The target was the C-terminal domain of the putative glutathione S-transferase C1183.02 from Schizosaccharomyces pombe: NEVEEAEMLKWMCFINFDIVTPQNVRPWVGMFRGNIPYEEKPFKESATRAIDSLKIPNELVKDRTYLVGDRFTLADLFFGSLLRIFFNSIIDEKTRKELPHLTRYYITMFHQAKLETYFPLELPLTVT

The starting design was a 64-residue minibinder: SSYYLDDYSPEELKKIFLKTEKAFDKFFTVFDIVISKNPDELTDEELEEFFEAHAEIMEAALDQ

Structure prediction before any mutation:
Amino acid sequence: NEVEEAEMLKWMCFINFDIVTPQNVRPWVGMFRGNIPYEEKPFKESATRAIDSLKIPNELVKDRTYLVGDRFTLADLFFGSLLRIFFNSIIDEKTRKELPHLTRYYITMFHQAKLETYFPLELPLTVT
Amino acid sequence: SSYYLDDYSPEELKKIFLKTEKAFDKFFTVFDIVISKNPDELTDEELEEFFEAHAEIMEAALDQ
């Protein structure tokens, strides 16, 4: 319905404009992907900012399985596709313990979307 | 509506997921190459490119 569709778009905008920001994604993403030379200090500082920004959605998903109502929507798949990038790169075991609700949300979404059939669920123990 | 994914097959979900992930991947690649390492000093042009890249991500997800 229109209310749920508006809520879906609101979540997708939040993700795009509050999580995927210049402050949160660079330079660590470029370093991790091999597009620019690795430098430890700027990598860790930017990764820390990204992880800090995830504390807000970590609390927002504390008591819910899906972002919108009780249904799997495009908002969940959209967020999951972004989260896979973060969880496969800068979110290690220590950080997952700091983001327990988001970690549970991500793993649940990954299994409900049947993505393990096509992609390994990669949860690194440590981030270098 | 097209936004509800309850009845989508795993293959359909994979397709949307991959398209969306590729859009994020393209965005990060363009972003790393085009803009400065200091995010607080982005120009108006860089901000426009940033928002256009986000629009592409949204379109990839919405187009299925």

The site was largely hydrophobic, centred on target L74, L77, F78, L82 and I85, with R26, R33 and R84 supplying positive charge. The binder laid two helices across it, while its N-terminal loop made backbone hydrogen bonds to target F72 and L74. Nothing here was measured; structures and binding outcomes alike are computational predictions. Each trial started from the best design so far, called the reference.

## Trial 1: position 13

Against the target, L to Y at position 13 made for a worse predicted binder. Binder L13, early in the first helix, had rested against target F72 and A113. The variant could not be placed reliably, so crowding by the larger ring is only a possible explanation.

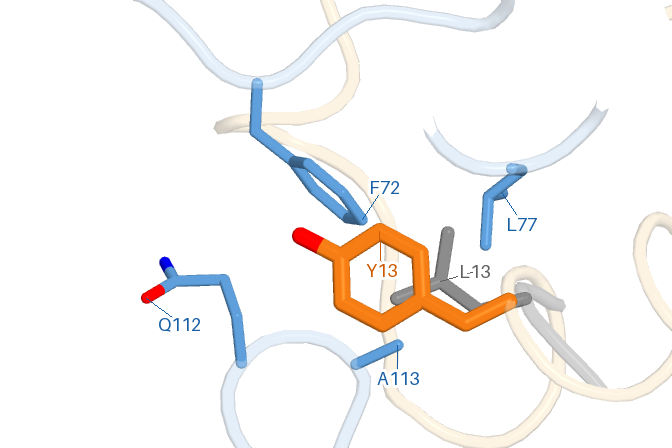
L to Y at binder position 13, with the old side chain gray, the new one orange, and target F72, L77 and A113 blue. In every panel, a dashed line is a polar contact in that particular model; only those that persist from model to model count as bonds in the text.

## Trial 2: position 61

Changing A to V at position 61 was predicted to stabilize binding, and the variant became the reference. Alanine in the second helix had touched target L74 and F78. Valine kept both and reached target M12, suggesting that its extra methyl groups filled spare hydrophobic space.

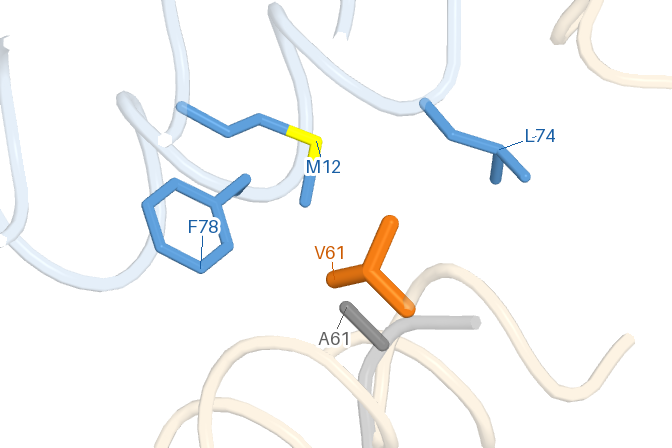
A to V at binder position 61, beside target M12, L74 and F78.

## Trial 3: positions 18 and 24

Together, L to Y at position 18 and F to D at position 24 sharply reduced predicted affinity. Binder L18 had contacted target F119, while F24 sat among target F78, S81, L82 and I85. No dependable complex emerged. Burying a carboxylate in that oily patch is the likelier problem, though neither change was tested alone.

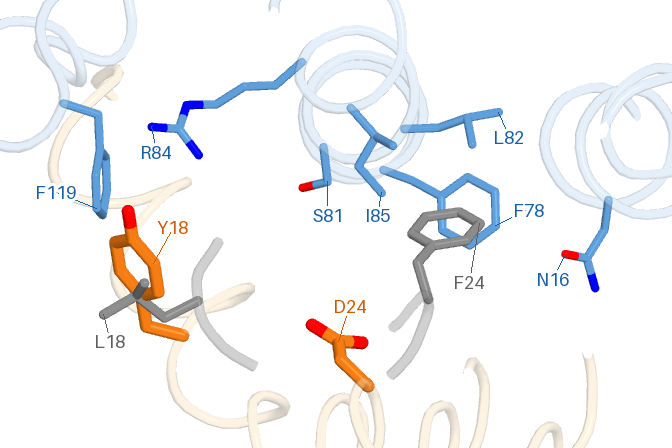
L to Y at binder position 18 and F to D at 24, overlaid on the earlier pose near target F78, L82, I85 and F119.

## Trial 4: position 61

Within the binder, V to W at position 61 greatly decreased predicted affinity. Valine had fitted against target M12, L74 and F78, whereas tryptophan left the binding arrangement uncertain. The space apparently had room for more than alanine but much less than an indole ring.

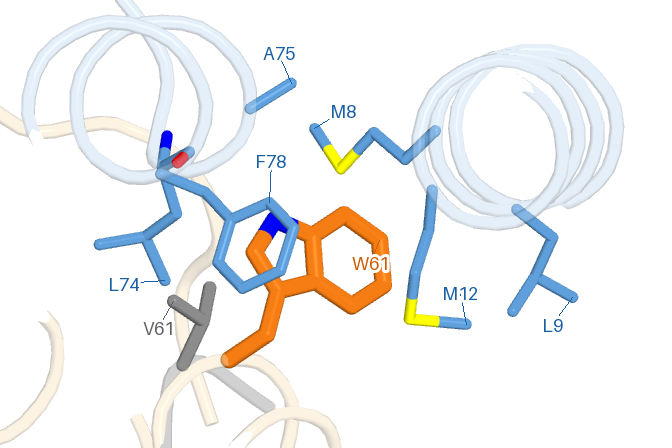
V to W at binder position 61, among target M8, M12, L74 and F78.

## Trial 5: positions 3, 25, 32 and 35

With Y to E at position 3, D to E at 25, D to H at 32 and I to Y at 35, predicted binding was much reduced. Binder Y3 had leaned on target E5, M8 and L74. Binder D25 had paired with target R33, D32 had hydrogen-bonded to the target's G30 backbone, and I35 had touched target P22 and R26. Glutamate near target E5 may have been repelled, but the variant had no trustworthy placement and the changes cannot be separated.

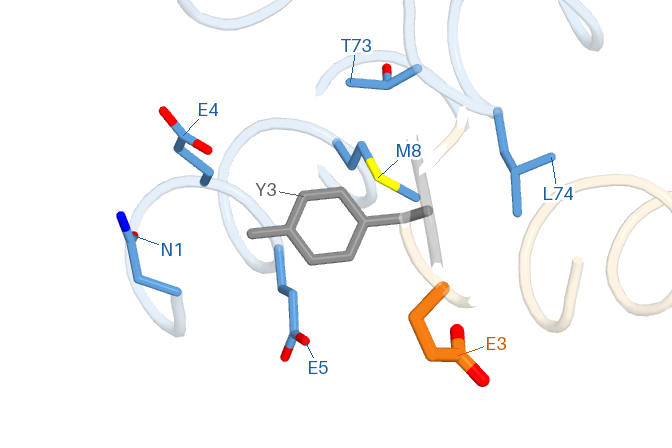
Y to E at binder position 3, overlaid on the earlier pose near target E5, M8 and L74.

## Trial 6: position 62

Changing L to F at position 62 left modelled target engagement below the reference. Both side chains, at the end of the second helix, touched target L9 and M12. The ring found no new partner, and the contacts do not explain the decline.

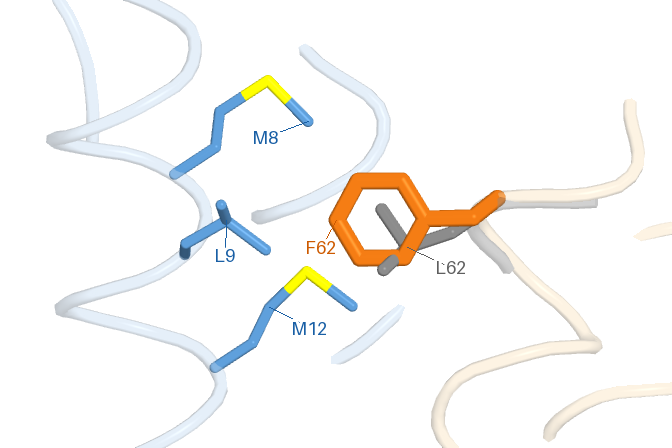
L to F at binder position 62, beside target M8, L9 and M12.

## Trial 7: position 14

Against the target, K to D at position 14 made for a far worse predicted binder. Lysine had lain against target Y118 and F119. Aspartate hydrogen-bonded to Y118 instead, and the binder shifted: its L13 left target A113, and its F17 left target S81 and R84. Lysine's long hydrocarbon stem probably suited these aromatic neighbours better than a short carboxylate did.

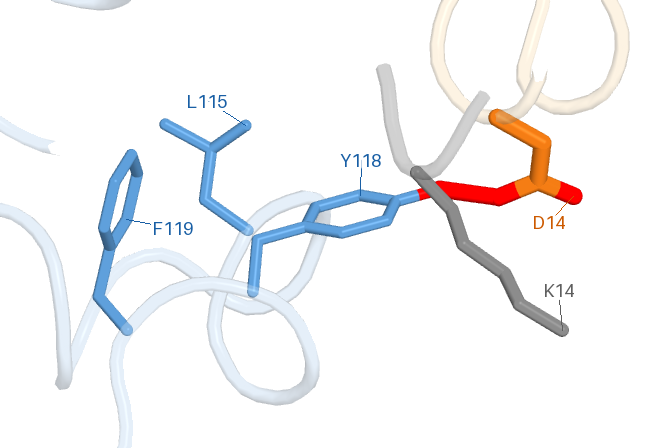
K to D at binder position 14, near target L115, Y118 and F119.

## Trial 8: positions 13, 17, 21 and 28

The combination of L to A at position 13, F to L at 17, E to K at 21 and F to D at 28 was predicted to be strongly destabilizing for binding. Binder L13 had touched target A113, binder F17 had nestled among target L77, L115 and F119, and binder F28 had covered target V20, V25, V29 and I85. Binder E21 had formed a salt bridge with target R84. The new contacts were unresolved, but lost packing, charge repulsion and a buried acid could all have contributed.

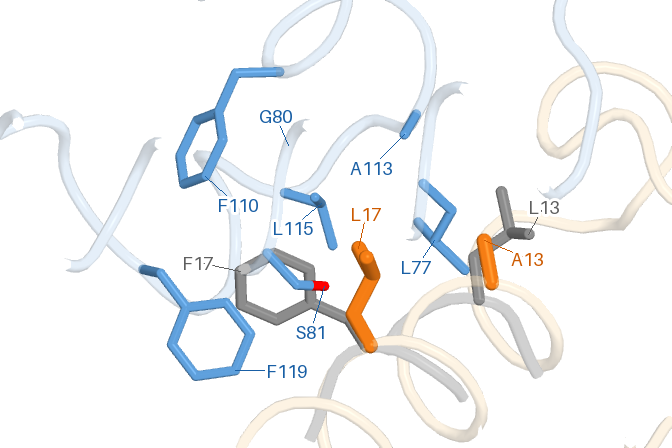
L to A at binder position 13 and F to L at 17, overlaid on the earlier pose near target L77, A113, L115 and F119.

## Trial 9: positions 5, 13, 20 and 36

Taken together, L to N at position 5, L to M at 13, T to L at 20 and S to D at 36 cut predicted affinity steeply. Binder L5 had tucked against target F72, T73, L74 and L77, and L13 against target A113. Binder T20 had met target F78 and S81, while S36 only grazed target R26. With no reliable complex to inspect, a polar residue at 5 and extra bulk at 20 remain suspects only.

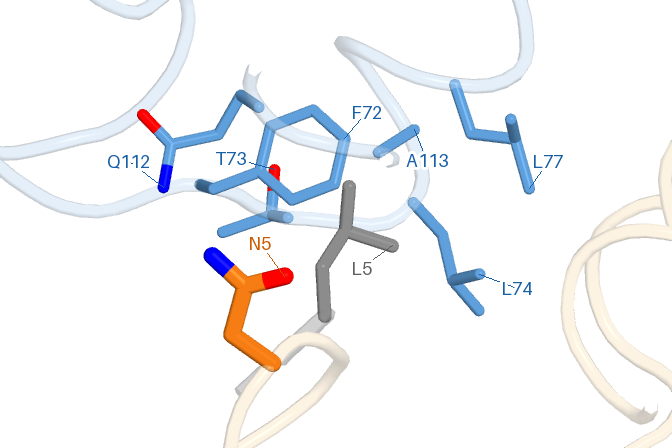
L to N at binder position 5, near target F72, T73, L74 and L77.

## Trial 10: position 16

Within the binder, I to V at position 16 greatly decreased computed affinity. Both residues touched target L77. Elsewhere, some contacts formed while others vanished, including that of binder K14 with target F119. Losing a methyl group may have loosened the fit, but the contacts hardly account for so large a drop.

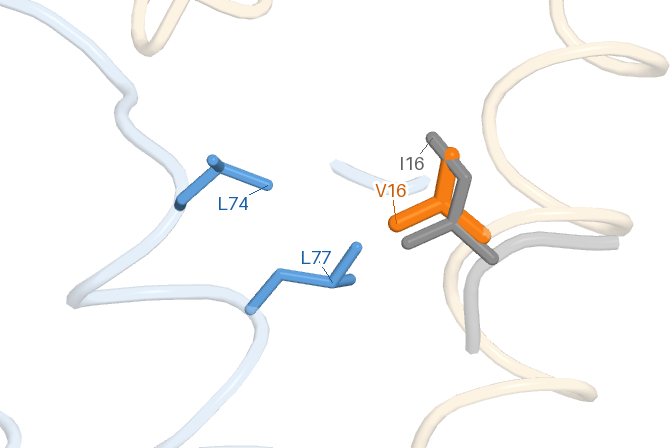
I to V at binder position 16, beside target L74 and L77.

## Trial 11: positions 5, 18, 29 and 31

With L to M at position 5, L to F at 18, T to M at 29 and F to L at 31, binding was expected to be far weaker. The first three positions kept their partners. Binder L31 met target R26 in place of T21, P22 and V25, and binder D25 lost its packing against target R33. These modest rearrangements do not identify a culprit.

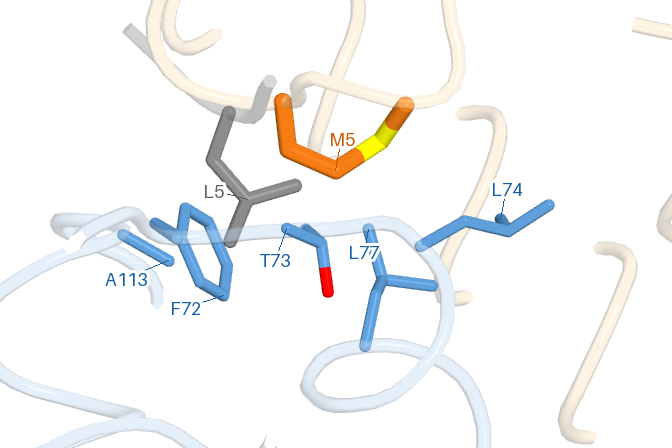
L to M at binder position 5, near target F72, T73, L74 and L77.

## Trial 12: positions 25 and 29

Changing D to L at position 25 and T to D at position 29 improved predicted target engagement, giving a new reference. The salt bridge to target R33 passed from binder position 25 to D29, which also hydrogen-bonded to target N35, a residue threonine had only brushed. Binder L25 lay against target R33 and I85. The pair seemingly added hydrophobic packing without sacrificing the charge interaction.

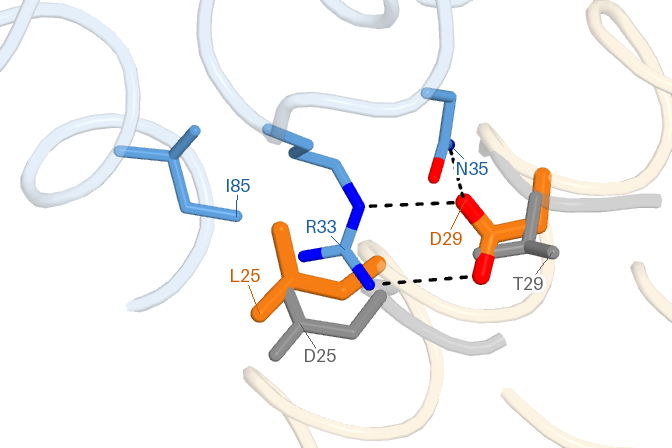
D to L at binder position 25 and T to D at 29, with target R33, N35 and I85.

## Trial 13: position 25

Against the target, L to I at position 25 produced a worse predicted binder. Isoleucine retained target R33 but lost target I85. Since the two side chains are the same size, shape probably mattered: leucine branches farther from the backbone and may have spanned both neighbours more easily.

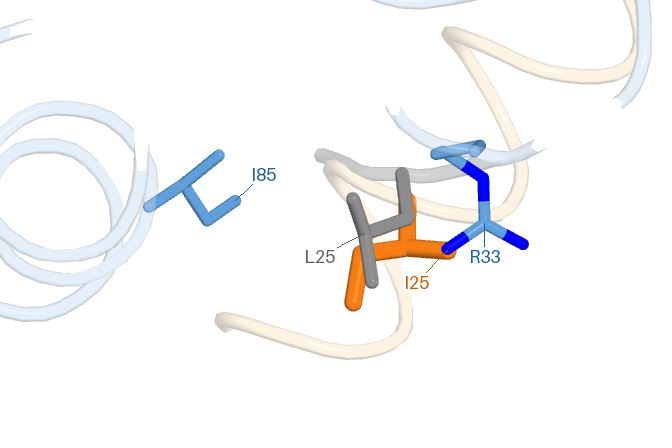
L to I at binder position 25, beside target R33 and I85.

## Trial 14: positions 17, 21, 35 and 36

For F to Q at position 17, E to Y at 21, I to Y at 35 and S to D at 36, the computed verdict was much less stable binding. Binder F17 had filled a pocket that included target L77, G80, L115 and F119, and binder E21 had paired with target R84. Binder I35 and S36 had made little contact. The variant lacked a convincing placement, plausibly because it gave up both the ring and the salt bridge.

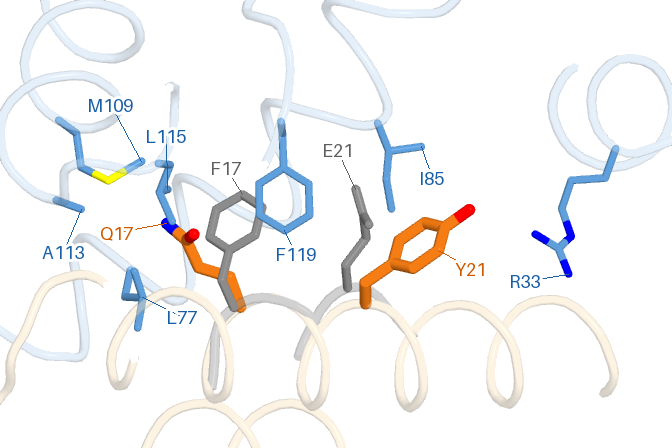
F to Q at binder position 17 and E to Y at 21, overlaid on the earlier pose near target L77, I85, L115 and F119.

## Trial 15: position 31

The change of F to Q at position 31 enhanced predicted affinity and was carried forward. Phenylalanine had contacted target T21, P22, V25 and R26, whereas glutamine touched only P22. Nearby, binder D32 traded its hydrogen bond to target G30 for a salt bridge with target R26, and binder F28 exchanged target I85 for L82. The benefit may have come from letting these neighbours resettle.

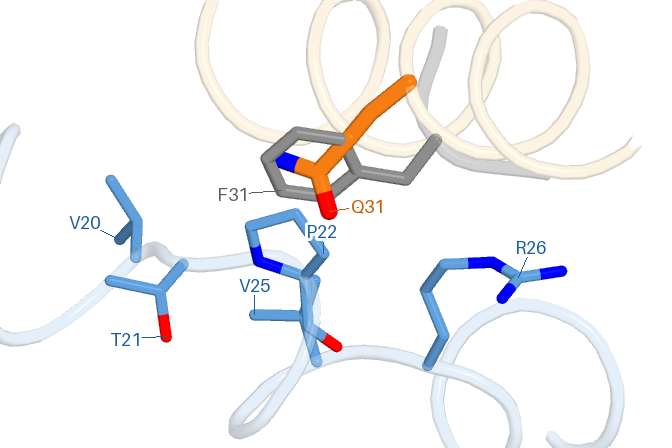
F to Q at binder position 31, near target T21, P22, V25 and R26.

## Trial 16: position 5

Within the binder, L to V at position 5 left predicted affinity about the same, so the reference stood. Valine lost target L74 and L77 but kept target F72 and T73, including the backbone hydrogen bond to F72. A smaller hydrophobic side chain was apparently enough to hold the loop.

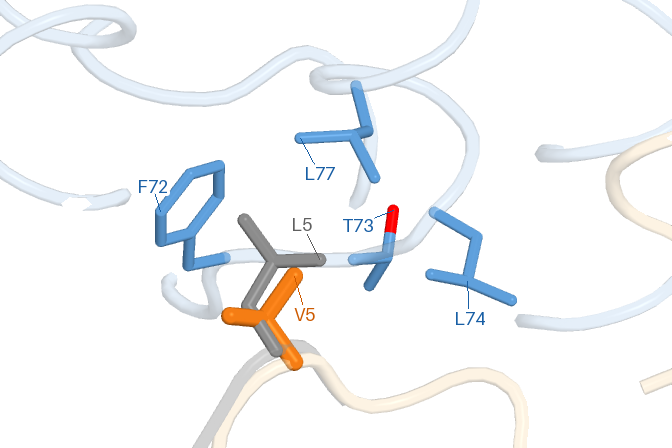
L to V at binder position 5, beside target F72, T73, L74 and L77.

## Trial 17: positions 5, 13, 24 and 35

With L to V at position 5, L to V at 13, F to Y at 24 and I to G at 35, predicted binding was enhanced, and all four entered the reference. This time binder V5 kept all of leucine's partners, while V13 touched target L77 as well as A113. Binder Y24 stayed against target V20, F78 and L82 and added a hydrogen bond to target N16. Binder G35 replaced packing against target P22 and R26 with a backbone hydrogen bond to R26. Tyrosine's new bond is an appealing explanation, but the credit belongs to the group.

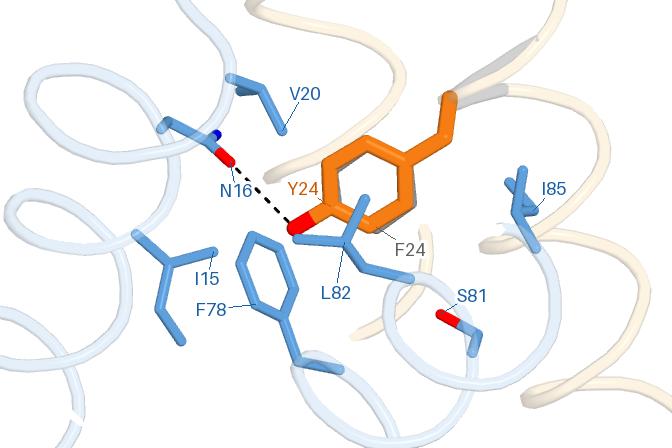
F to Y at binder position 24, among target N16, V20, F78 and L82.

## Trial 18: positions 44 and 54

After D to E at position 44 and H to N at position 54, modelled engagement was comparable to the reference, which was retained. Neither acid at binder position 44 made lasting contact. Binder N54 still touched target F17 but lost histidine's hydrogen bond to target N16, suggesting that this bond was dispensable here.

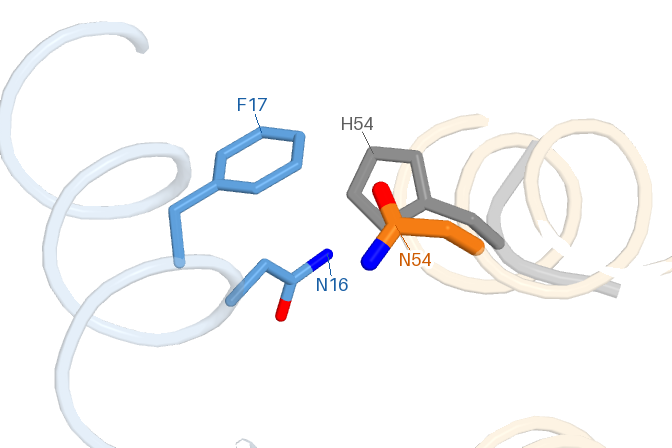
H to N at binder position 54, beside target N16 and F17.

## What the predictions favor

The best design came from trial 17 and was predicted to bind far better than the start: SSYYVDDYSPEEVKKIFLKTEKAYLKFFDVQDIVGSKNPDELTDEELEEFFEAHAEIMEAVLDQ

It carried V5, V13, Y24, L25, D29, Q31, G35 and V61, and its interface was modelled with confidence.

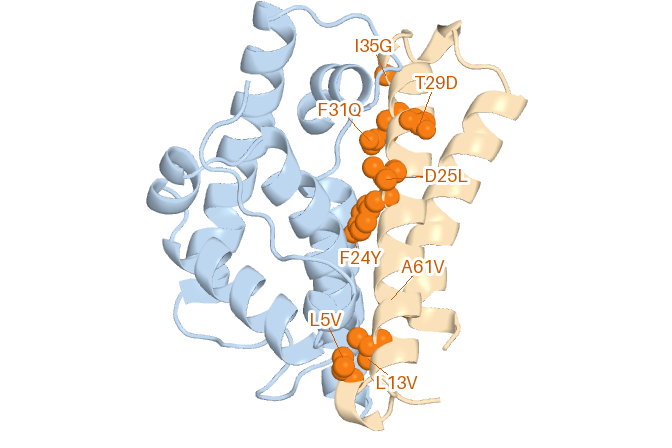
The final complex, with the target pale blue, the binder pale orange and side chains that differ from the start as orange spheres.

The predictions favored a first helix with aromatic residues at binder positions 17, 24 and 28 covering the target's hydrophobic surface, and acids at 21 and 29 facing target R84 and R33. Variants that put polar or charged residues in place of those rings fared far worse, though always alongside other changes. At binder position 31, by contrast, glutamine was preferred to phenylalanine.

Around that core, the predictions favored closely fitted binder side chains: isoleucine at 16, leucine at 25 and 62, valine at 61, and lysine at 14 against target Y118. Leucine or valine served at 5, where the backbone paired with target F72, and at 13. They argued against large rings at binder positions 13, 61 and 62, aspartate at 14, and even the conservative swaps to valine at 16 and isoleucine at 25.